The surface covered by this nanobody lay on an HD family phosphohydrolase from Erysipelotrichales. It was made up of helices and the loops between them, and it mixed charged side chains with aromatic and aliphatic ones. All structures and effects reported here came from computational prediction, and none was measured.

Target sequence: MRKKLNTLMKTMIDYYEGDPKRIQHFIKVASLAKEIASLEDCDKEVMHLVEATGYVHDIGIRKAEKEVGYSTPKLQEEYGPDLAKEMMEKLHFKADFIDRVCFIVGHHHTIKAVDGLDFQIIIEADFLVNAYEDDMPKSAIINARDHFFKTASGIAIINAMFGLDK

Starting nanobody: QVQLQESGGGLVQAGGSLRLSCAASGSLSNLNEIGWYRQAPGKQRELVAAIRVDEGIGYANSVKGRFTISRDNAANTVYLQMNSLKPEDTAVYYCNVDLLNVFGFREDYWGQGTQVTVSS

Predicted complex (target, then binder):
């Protein structure tokens, strides 16, 4: 598993050649998702799953930009799952693992689809990265924390990272 | 909560034209985007054209200059005028509505699809 995950990260770096913002984004999301999963005492399968999902969750952006000239959360969810499946099948990930990653990729902007701790961790990790990268005001960060953060560890991290009152 | 009904598909010769319609009913509160996707056999579904509430109209590069999207808000109807049709435009065309809530999360709704077939 560790070797496959390292290869997946390298494959995603090659996929986004010349785009350091997107490369650094998915590395940060995967790292924060692993940290939240560890602090929540998740088993190794969940930790591997959130790492893989963090690497590939934005895989749809390049296709959207090539085909329509822009990307949106909707286009990422529409285009991402098939691309992630193709990449991960070539790297010999198990079918059930790929199916779960692809489900999260296809819904990672759709909060009503959140159906487990693994998915919730991706939602929180992705927001932590986007909040800084998009220069979000503290009021919006507090609002997001109060309305859709659920893990104790994710809440602790958002408070520390952005200097928020509890 | 949102229902979508497409119409206007059919068989047409290359170089011809078709106009698709999508009637929307139900709650369109928080509308972010309304538009058209298409899916050819064995291919991934792809965007064709969308009216985005805050960002204006977007087109797939493959249809720019040939297709025009428009909306009649009074009738809650979206149109896709398809001109200079090519065999590669053959697909099932789906109407889609995307709702975006105040927290930045989305919900979407799809029509049943209408077949467009372009013969050479």
């Amino acid at each position: 598993m560790r070797k496959k995950l390292n290869t997946l990260m390298k494959t995603m770096i090659d996929y986004y050649e010349g785009d350091p913002k997107r490369i650094q984004h998915f590395i940060k999301v995967a790292s924060l998702a692993k940290e939240i999963a560890s602090l929540e005492d998740c088993d190794k399968e969940v930790m591997h799953l959130v790492e893989a999902t963090g690497y590939v969750h934005d895989i749809g952006i390049r296709k959207a930009e090539k085909e329509v000239g822009y990307s949106t959360p909707k286009l990422q969810e529409e285009y991402g799952p098939d691309l992630a499946k193709e990449m991960m099948e070539k790297l010999h990930f198990k079918a059930d693992f790929i199916d779960r990653v692809c489900f999260i990729v296809g819904h990672h902007h759709t909060i009503k689809a959140v159906d487990g701790l693994d998915f919730q961790i991706i939602i929180e990790a992705d927001f932590l990265v986007n909040a800084y990268e998009d220069d979000m005001p503290k009021s919006a960060i507090i609002n997001a924390r109060d309305h859709f953060f659920k893990t104790a560890s994710g809440i602790a991290i958002i408070n520390a990272m952005f200097g928020l009152d509890k | 909560q949102v229902q979508l009904q497409e119409s206007g598909g059919g068989l047409v010769q290359a170089g011809g034209s078709l106009r698709l319609s999508c009637a929307a009913s139900g709650s369109l509160s928080n509308l972010n985007e309304i538009g058209w996707y298409r899916q050819a056999p064995g291919k991934q579904r792809e965007l064709v054209a969308a009216i985005r509430v805050d960002e204006g109209i977007g087109y797939a590069n493959s249809v720019k200059g040939r297709f025009t999207i428009s909306r009649d808000n009074a009738a809650n109807t979206v149109y896709l005028q398809m001109n200079s049709l090519k065999p590669e435009d053959t697909a099932v065309y789906y109407c889609n509505v995307d709702l975006l809530n105040v927290f930045g999360f989305r919900e979407d709704y799809w029509g049943q699809g209408t077949q467009v077939t372009v013969s050479s």

Residues are numbered sequentially along each chain, without an antibody numbering scheme. Substitutions always refer to the binder, and each step was built on and compared with the best design so far.

What G58->S + R106->Y produced was far weaker predicted binding. In the binder's CDR3, R106 had formed a salt bridge with target E77 and lain against target P73, K74 and H109, while G58 in CDR2 had grazed target Y70. Tyrosine cannot supply that charge, but the variant had no reliable pose in which to check the cause.

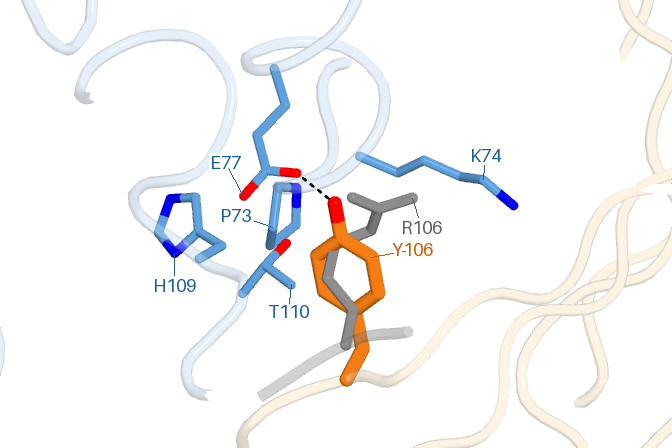
R106->Y near target P73, K74, E77 and H109, with the old side chain gray, the new one orange and target residues blue. Dashes in these pictures mark polar contacts in a single prediction; the text counts only contacts that most of the models share.

In our computational screen, N96->W + R106->L was predicted to weaken binding greatly. Both substitutions replaced polar CDR3 groups with hydrophobic ones: N96 had hydrogen-bonded to target K74, and R106 had paired with target E77. The model could not place this variant with confidence, so a loss of polar pairing remained an inference.

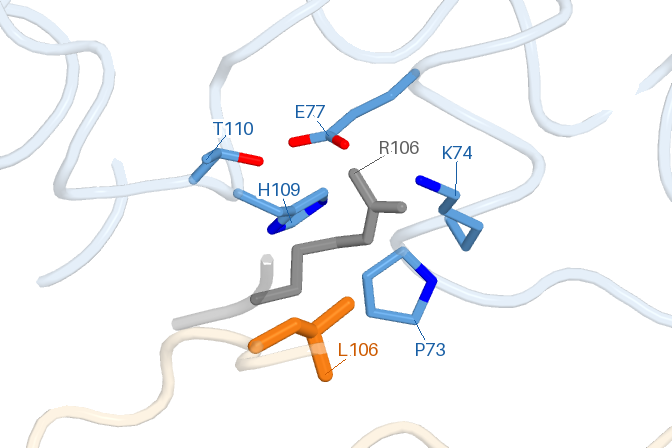
R106->L beside target P73, K74, E77 and H109.

Next came R52->K + G58->L, which gave a looser predicted binder. Both CDR2 positions had faced target Y70, the arginine resting on it and the glycine only brushing it. No dependable pose emerged to show which change mattered.

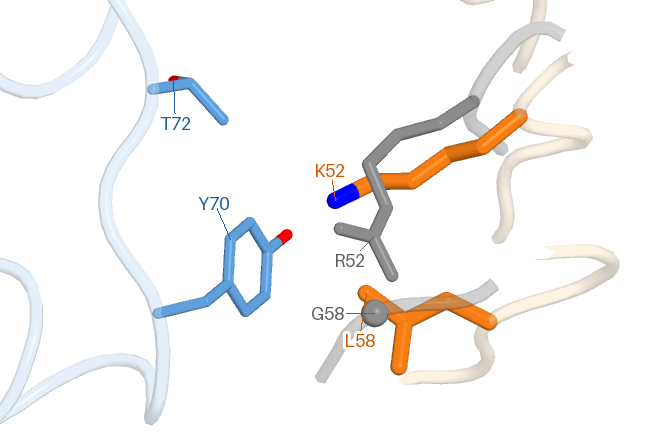
R52->K + G58->L with target Y70 and T72.

The result of G56->R + G104->R was tighter predicted binding, and this became the best design so far. In CDR3, G104 had scarcely reached target H109, whereas R104 lay against it, made a backbone hydrogen bond to it and formed a salt bridge with target D134. In CDR2, R56 gained a contact with target Y70, as did the unchanged E33. Arginine's reach plausibly served both sites, outweighing lost framework contacts such as the salt bridge from binder R45 to target E78.

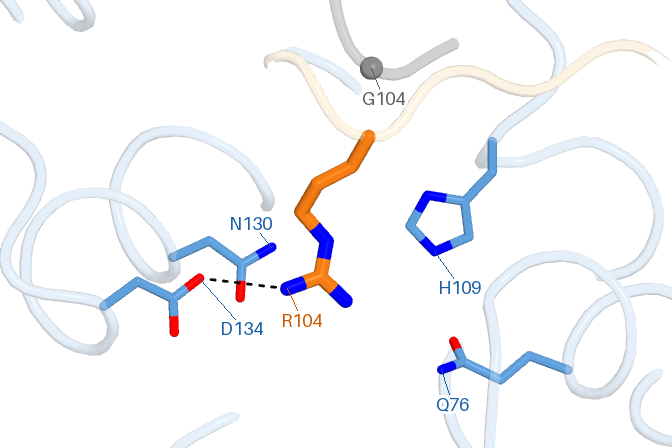
G104->R among target Q76, H109, N130 and D134.

The screen predicted that R52->L + F103->Y would strengthen binding, and both were kept. L52 still rested on target Y70, although binder E33 lost its hydrogen bond to that residue. In CDR3, F103 had covered target N143, A144 and F148; Y103 also reached target F127 and A140 and hydrogen-bonded to target N143. A ring with a polar tip seemed suited to this hydrophobic patch with a polar rim.

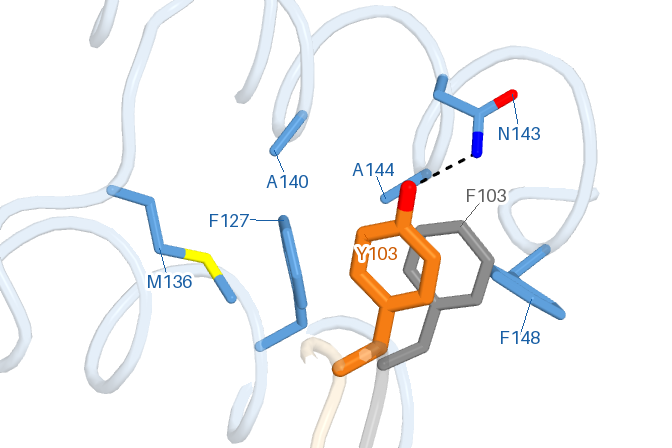
F103->Y against target F127, A140, N143, A144 and F148.

With V102->P + R104->A + D108->F, the binder was predicted to be much looser. These CDR3 changes removed the side chains that had formed two salt bridges, R104 to target D134 and D108 to target K74. Proline may also have constrained the loop where V102 had skimmed target M136. Without a trustworthy pose, these causes could not be separated.

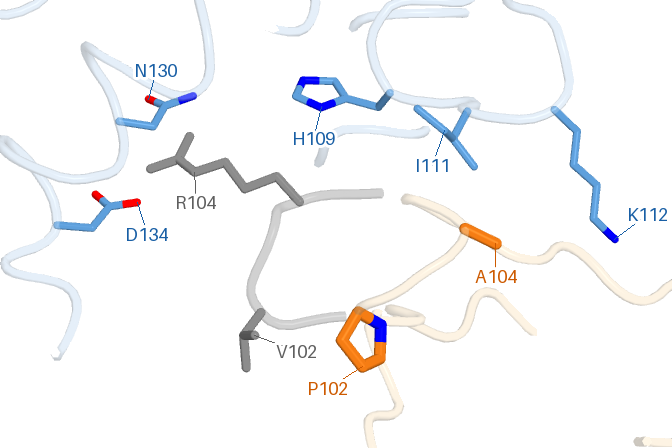
R104->A + V102->P, laid onto the earlier design's pose, with target H109, N130 and D134.

What N32->E + I57->P + L100->V + V102->Q yielded was tighter computed binding, and all four were carried forward. In CDR1, E32 settled against target T72, which asparagine had only grazed. V100 kept leucine's contact with target P73, while P57 and Q102 stayed peripheral. Elsewhere, binder E33 regained its hydrogen bond to target Y70, and binder Y103 added one to the backbone of target A140, suggesting a small reseating of the loops.

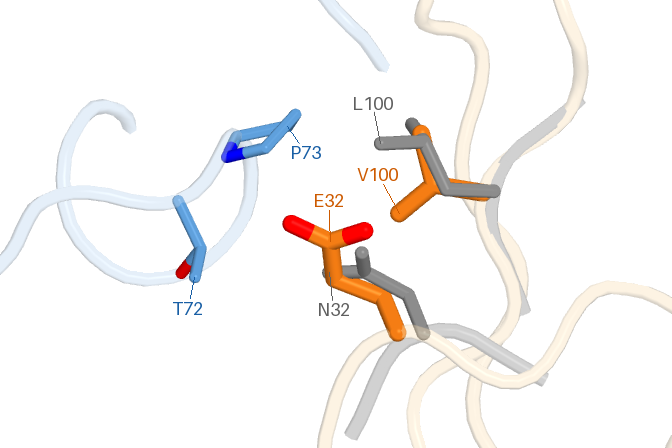
N32->E + L100->V next to target T72 and P73.

In the screen, I51->L + L52->K + R104->K + F105->W was predicted to weaken binding. The contacts of CDR2 positions 51 and 52 with target Y70 persisted. K104 preserved the salt bridge to target D134 but lost arginine's packing and hydrogen bond with target N130, perhaps for want of the broad guanidinium group. W105 retained phenylalanine's contacts with target H109, I111, I123 and F148 and added target T110, yet the extra contact did not rescue the combination.

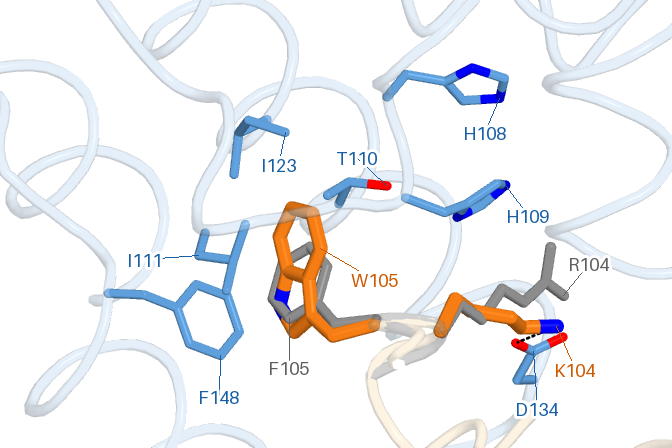
F105->W + R104->K with target H109, T110, I111, I123, D134 and F148.

Evaluation of E33->A + L99->F + N101->D gave a tighter predicted binder, which became the best design so far. Alanine in CDR1 gave up glutamate's packing and hydrogen bond with target Y70, while the backbone of binder A50 gained a hydrogen bond to that tyrosine. CDR3 positions 99 and 101 had no stable target contact before or after. The smaller side chain may have let Y70 settle differently, but the contacts did not clearly explain the gain.

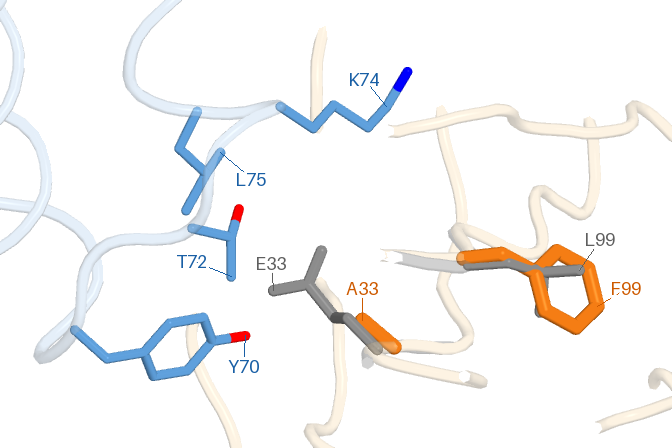
E33->A + L99->F near target Y70, T72, K74 and L75.

The effect of Y59->N + Q102->N + R106->T was weaker predicted binding. Positions 59 and 102 were marginal both before and after. T106 kept the backbone hydrogen bond to target H109 and the packing on it and target P73, but no longer reached target K74 or E77. Losing the salt bridge probably cost more than was gained by removing a positive charge from beside K74.

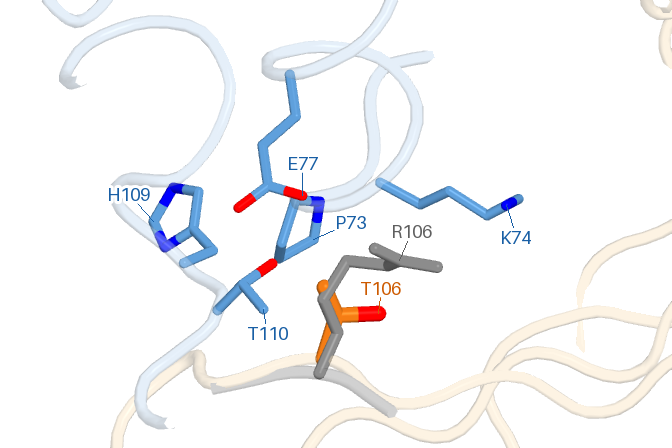
R106->T with target P73, K74, E77 and H109.

Our screen predicted that G58->F + F105->V would sharply weaken binding. Of the hydrophobic site that F105 had occupied, valine touched only target I111, apparently being too short for the rest. F58 pressed on target V68, which glycine had only skimmed, and two hydrogen bonds disappeared: binder A50 to target Y70, and binder framework K64 to the backbone of target E67.

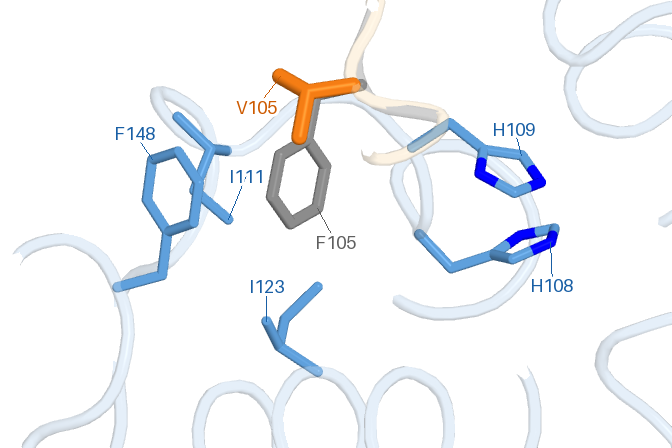
F105->V with target H109, I111, I123 and F148.

When G58->N + Y59->L was evaluated, the binder was predicted to be looser. N58 packed against target V68, while L59 lost tyrosine's faint contacts with target E67 and V68. The same hydrogen bonds from binder A50 and K64 vanished, this time with CDR3 unaltered. A side chain at 58 may have displaced this edge of the interface.

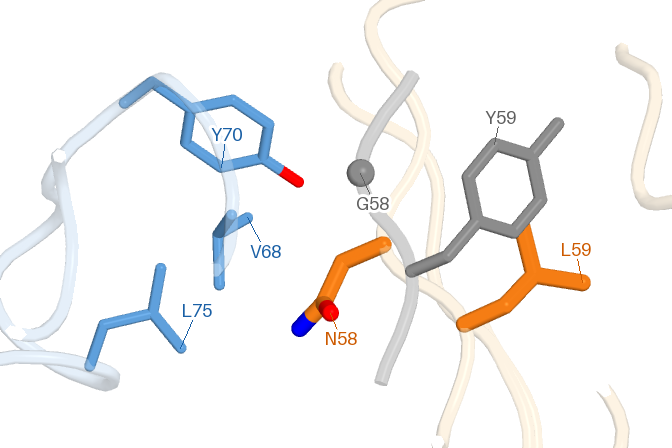
G58->N + Y59->L near target V68, Y70 and L75.

What P57->M + G58->F + Y59->R + F105->M brought was much weaker modelled binding. M105 reached target H109, I111 and I123 but missed target F148, the partner for phenylalanine's aromatic packing. In CDR2, M57 remained marginal, R59 made no lasting contact, and F58 lay on target V68 and Y70. The hydrogen bonds from binder A50 and K64 were again absent.

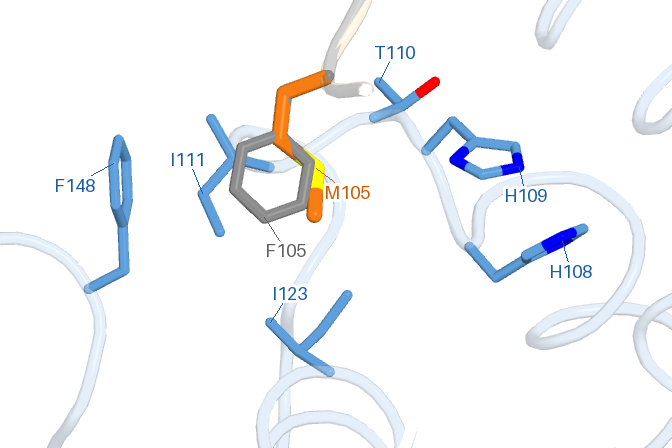
F105->M among target H109, I111, I123 and F148.

Computationally, L52->I + P57->N + G58->E + Y59->K was predicted to weaken binding severely. I52 held leucine's contact with target Y70, but positions 57 to 59 lost their light touch on the target's E67 to Y70 stretch, and the two hydrogen bonds failed once more. Replacing G58 was the change common to every variant that lost them, which suggested a need for glycine's small size or backbone freedom.

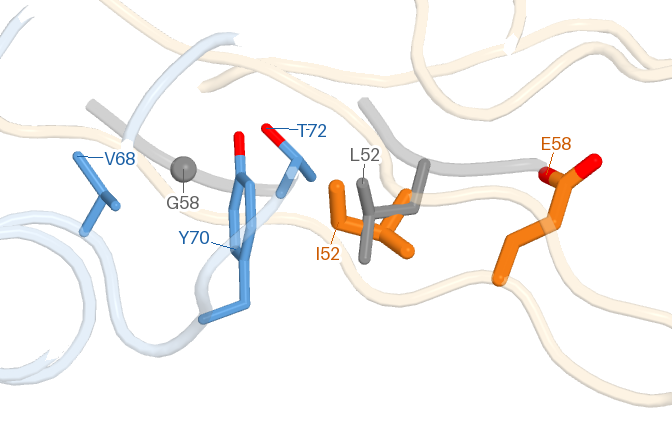
L52->I + G58->E with target V68, Y70 and T72.

Under evaluation next was N96->D + R106->Y, a looser predicted binder than the best design so far. D96 turned what had become a faint contact with target K74 into a salt bridge, and binder D98 gained another. Y106 preserved arginine's packing and backbone hydrogen bond but offered target E77 only a neutral hydrogen bond. The new pairs at K74 apparently did not compensate, and they may have crowded negative charge near binder D108.

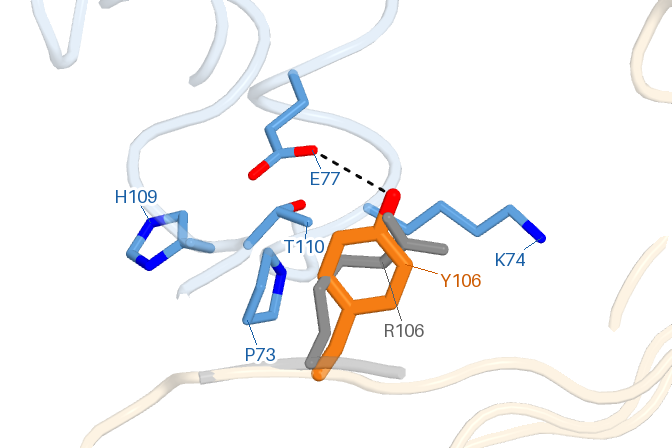
R106->Y alongside target P73, K74, E77 and H109.

I51->L + P57->F + Y103->I + R104->T produced far weaker predicted binding. The two CDR2 positions had been marginal and gained nothing. I103 still touched target F127, A144 and F148 but lost tyrosine's packing and hydrogen bonds at target A140 and N143. T104 hydrogen-bonded to target H109 but, being short and neutral, gave up target N130 and D134. The polar anchoring of these adjacent CDR3 residues was the likeliest loss.

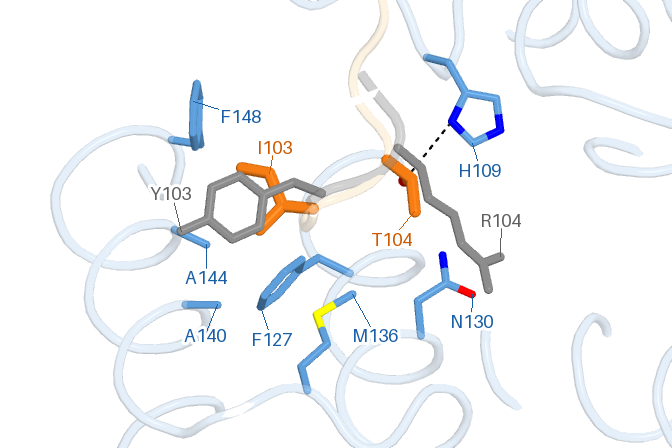
Y103->I + R104->T with target H109, F127, N130, A140, A144 and F148.

In the screen, R56->L + P57->S + Y103->F + F105->L was predicted to weaken binding greatly. Contacts at positions 56 and 57 were unchanged. F103 covered the same patch as tyrosine but lacked both hydrogen bonds, and L105 kept target H109 and F148 while losing target I111 and I123. Like valine and methionine, leucine seemed to fill only part of the site.

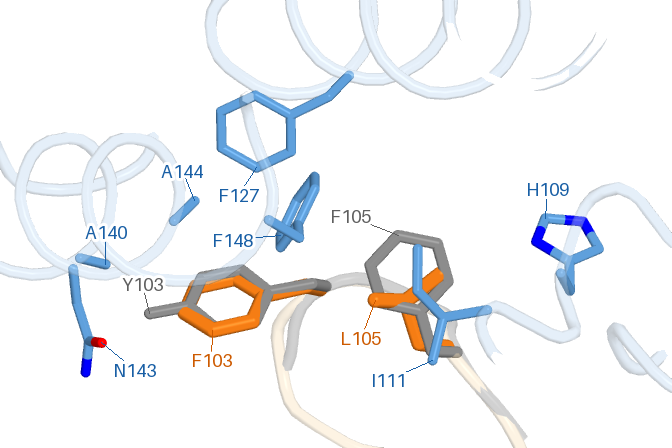
Y103->F + F105->L with target H109, I111, F127, A140, N143, A144 and F148.

The best design overall was the one completed by E33->A + L99->F + N101->D. It had a confidently modelled interface and was predicted to bind far more tightly than the starting nanobody.

Final sequence: QVQLQESGGGLVQAGGSLRLSCAASGSLSNLEAIGWYRQAPGKQRELVAAILVDERPGYANSVKGRFTISRDNAANTVYLQMNSLKPEDTAVYYCNVDFVDQYRFREDYWGQGTQVTVSS

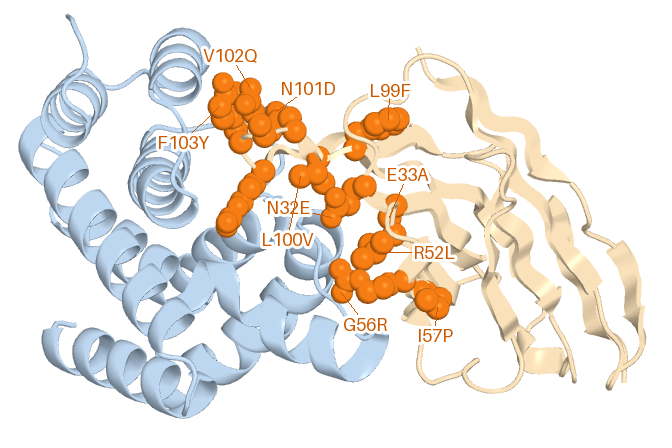
The whole final complex, with the target pale blue, the binder pale orange and side chains that differ from the start as orange spheres.

Because substitutions always came in groups, preferences at single positions remained inferences. The predictions favored an interface carried by binder residues 103 to 108. Position 103 called for tyrosine, with its ring on target F127, A144 and F148 and hydrogen bonds to target A140 and N143. Position 105 called for phenylalanine, spanning target H109, I111, I123 and F148. Arginines at 104 and 106 paired with target D134 and E77 while their backbones held target H109, and the acidic E107 and D108 met target K112 and K74.

Around target Y70, the predictions favored packing from binder L52 and R56, with a small residue at 33 and glycine at 58. They disfavored combinations that put a side chain at 58, replaced either CDR3 arginine, removed the hydroxyl at 103, or made 105 aliphatic or larger than phenylalanine.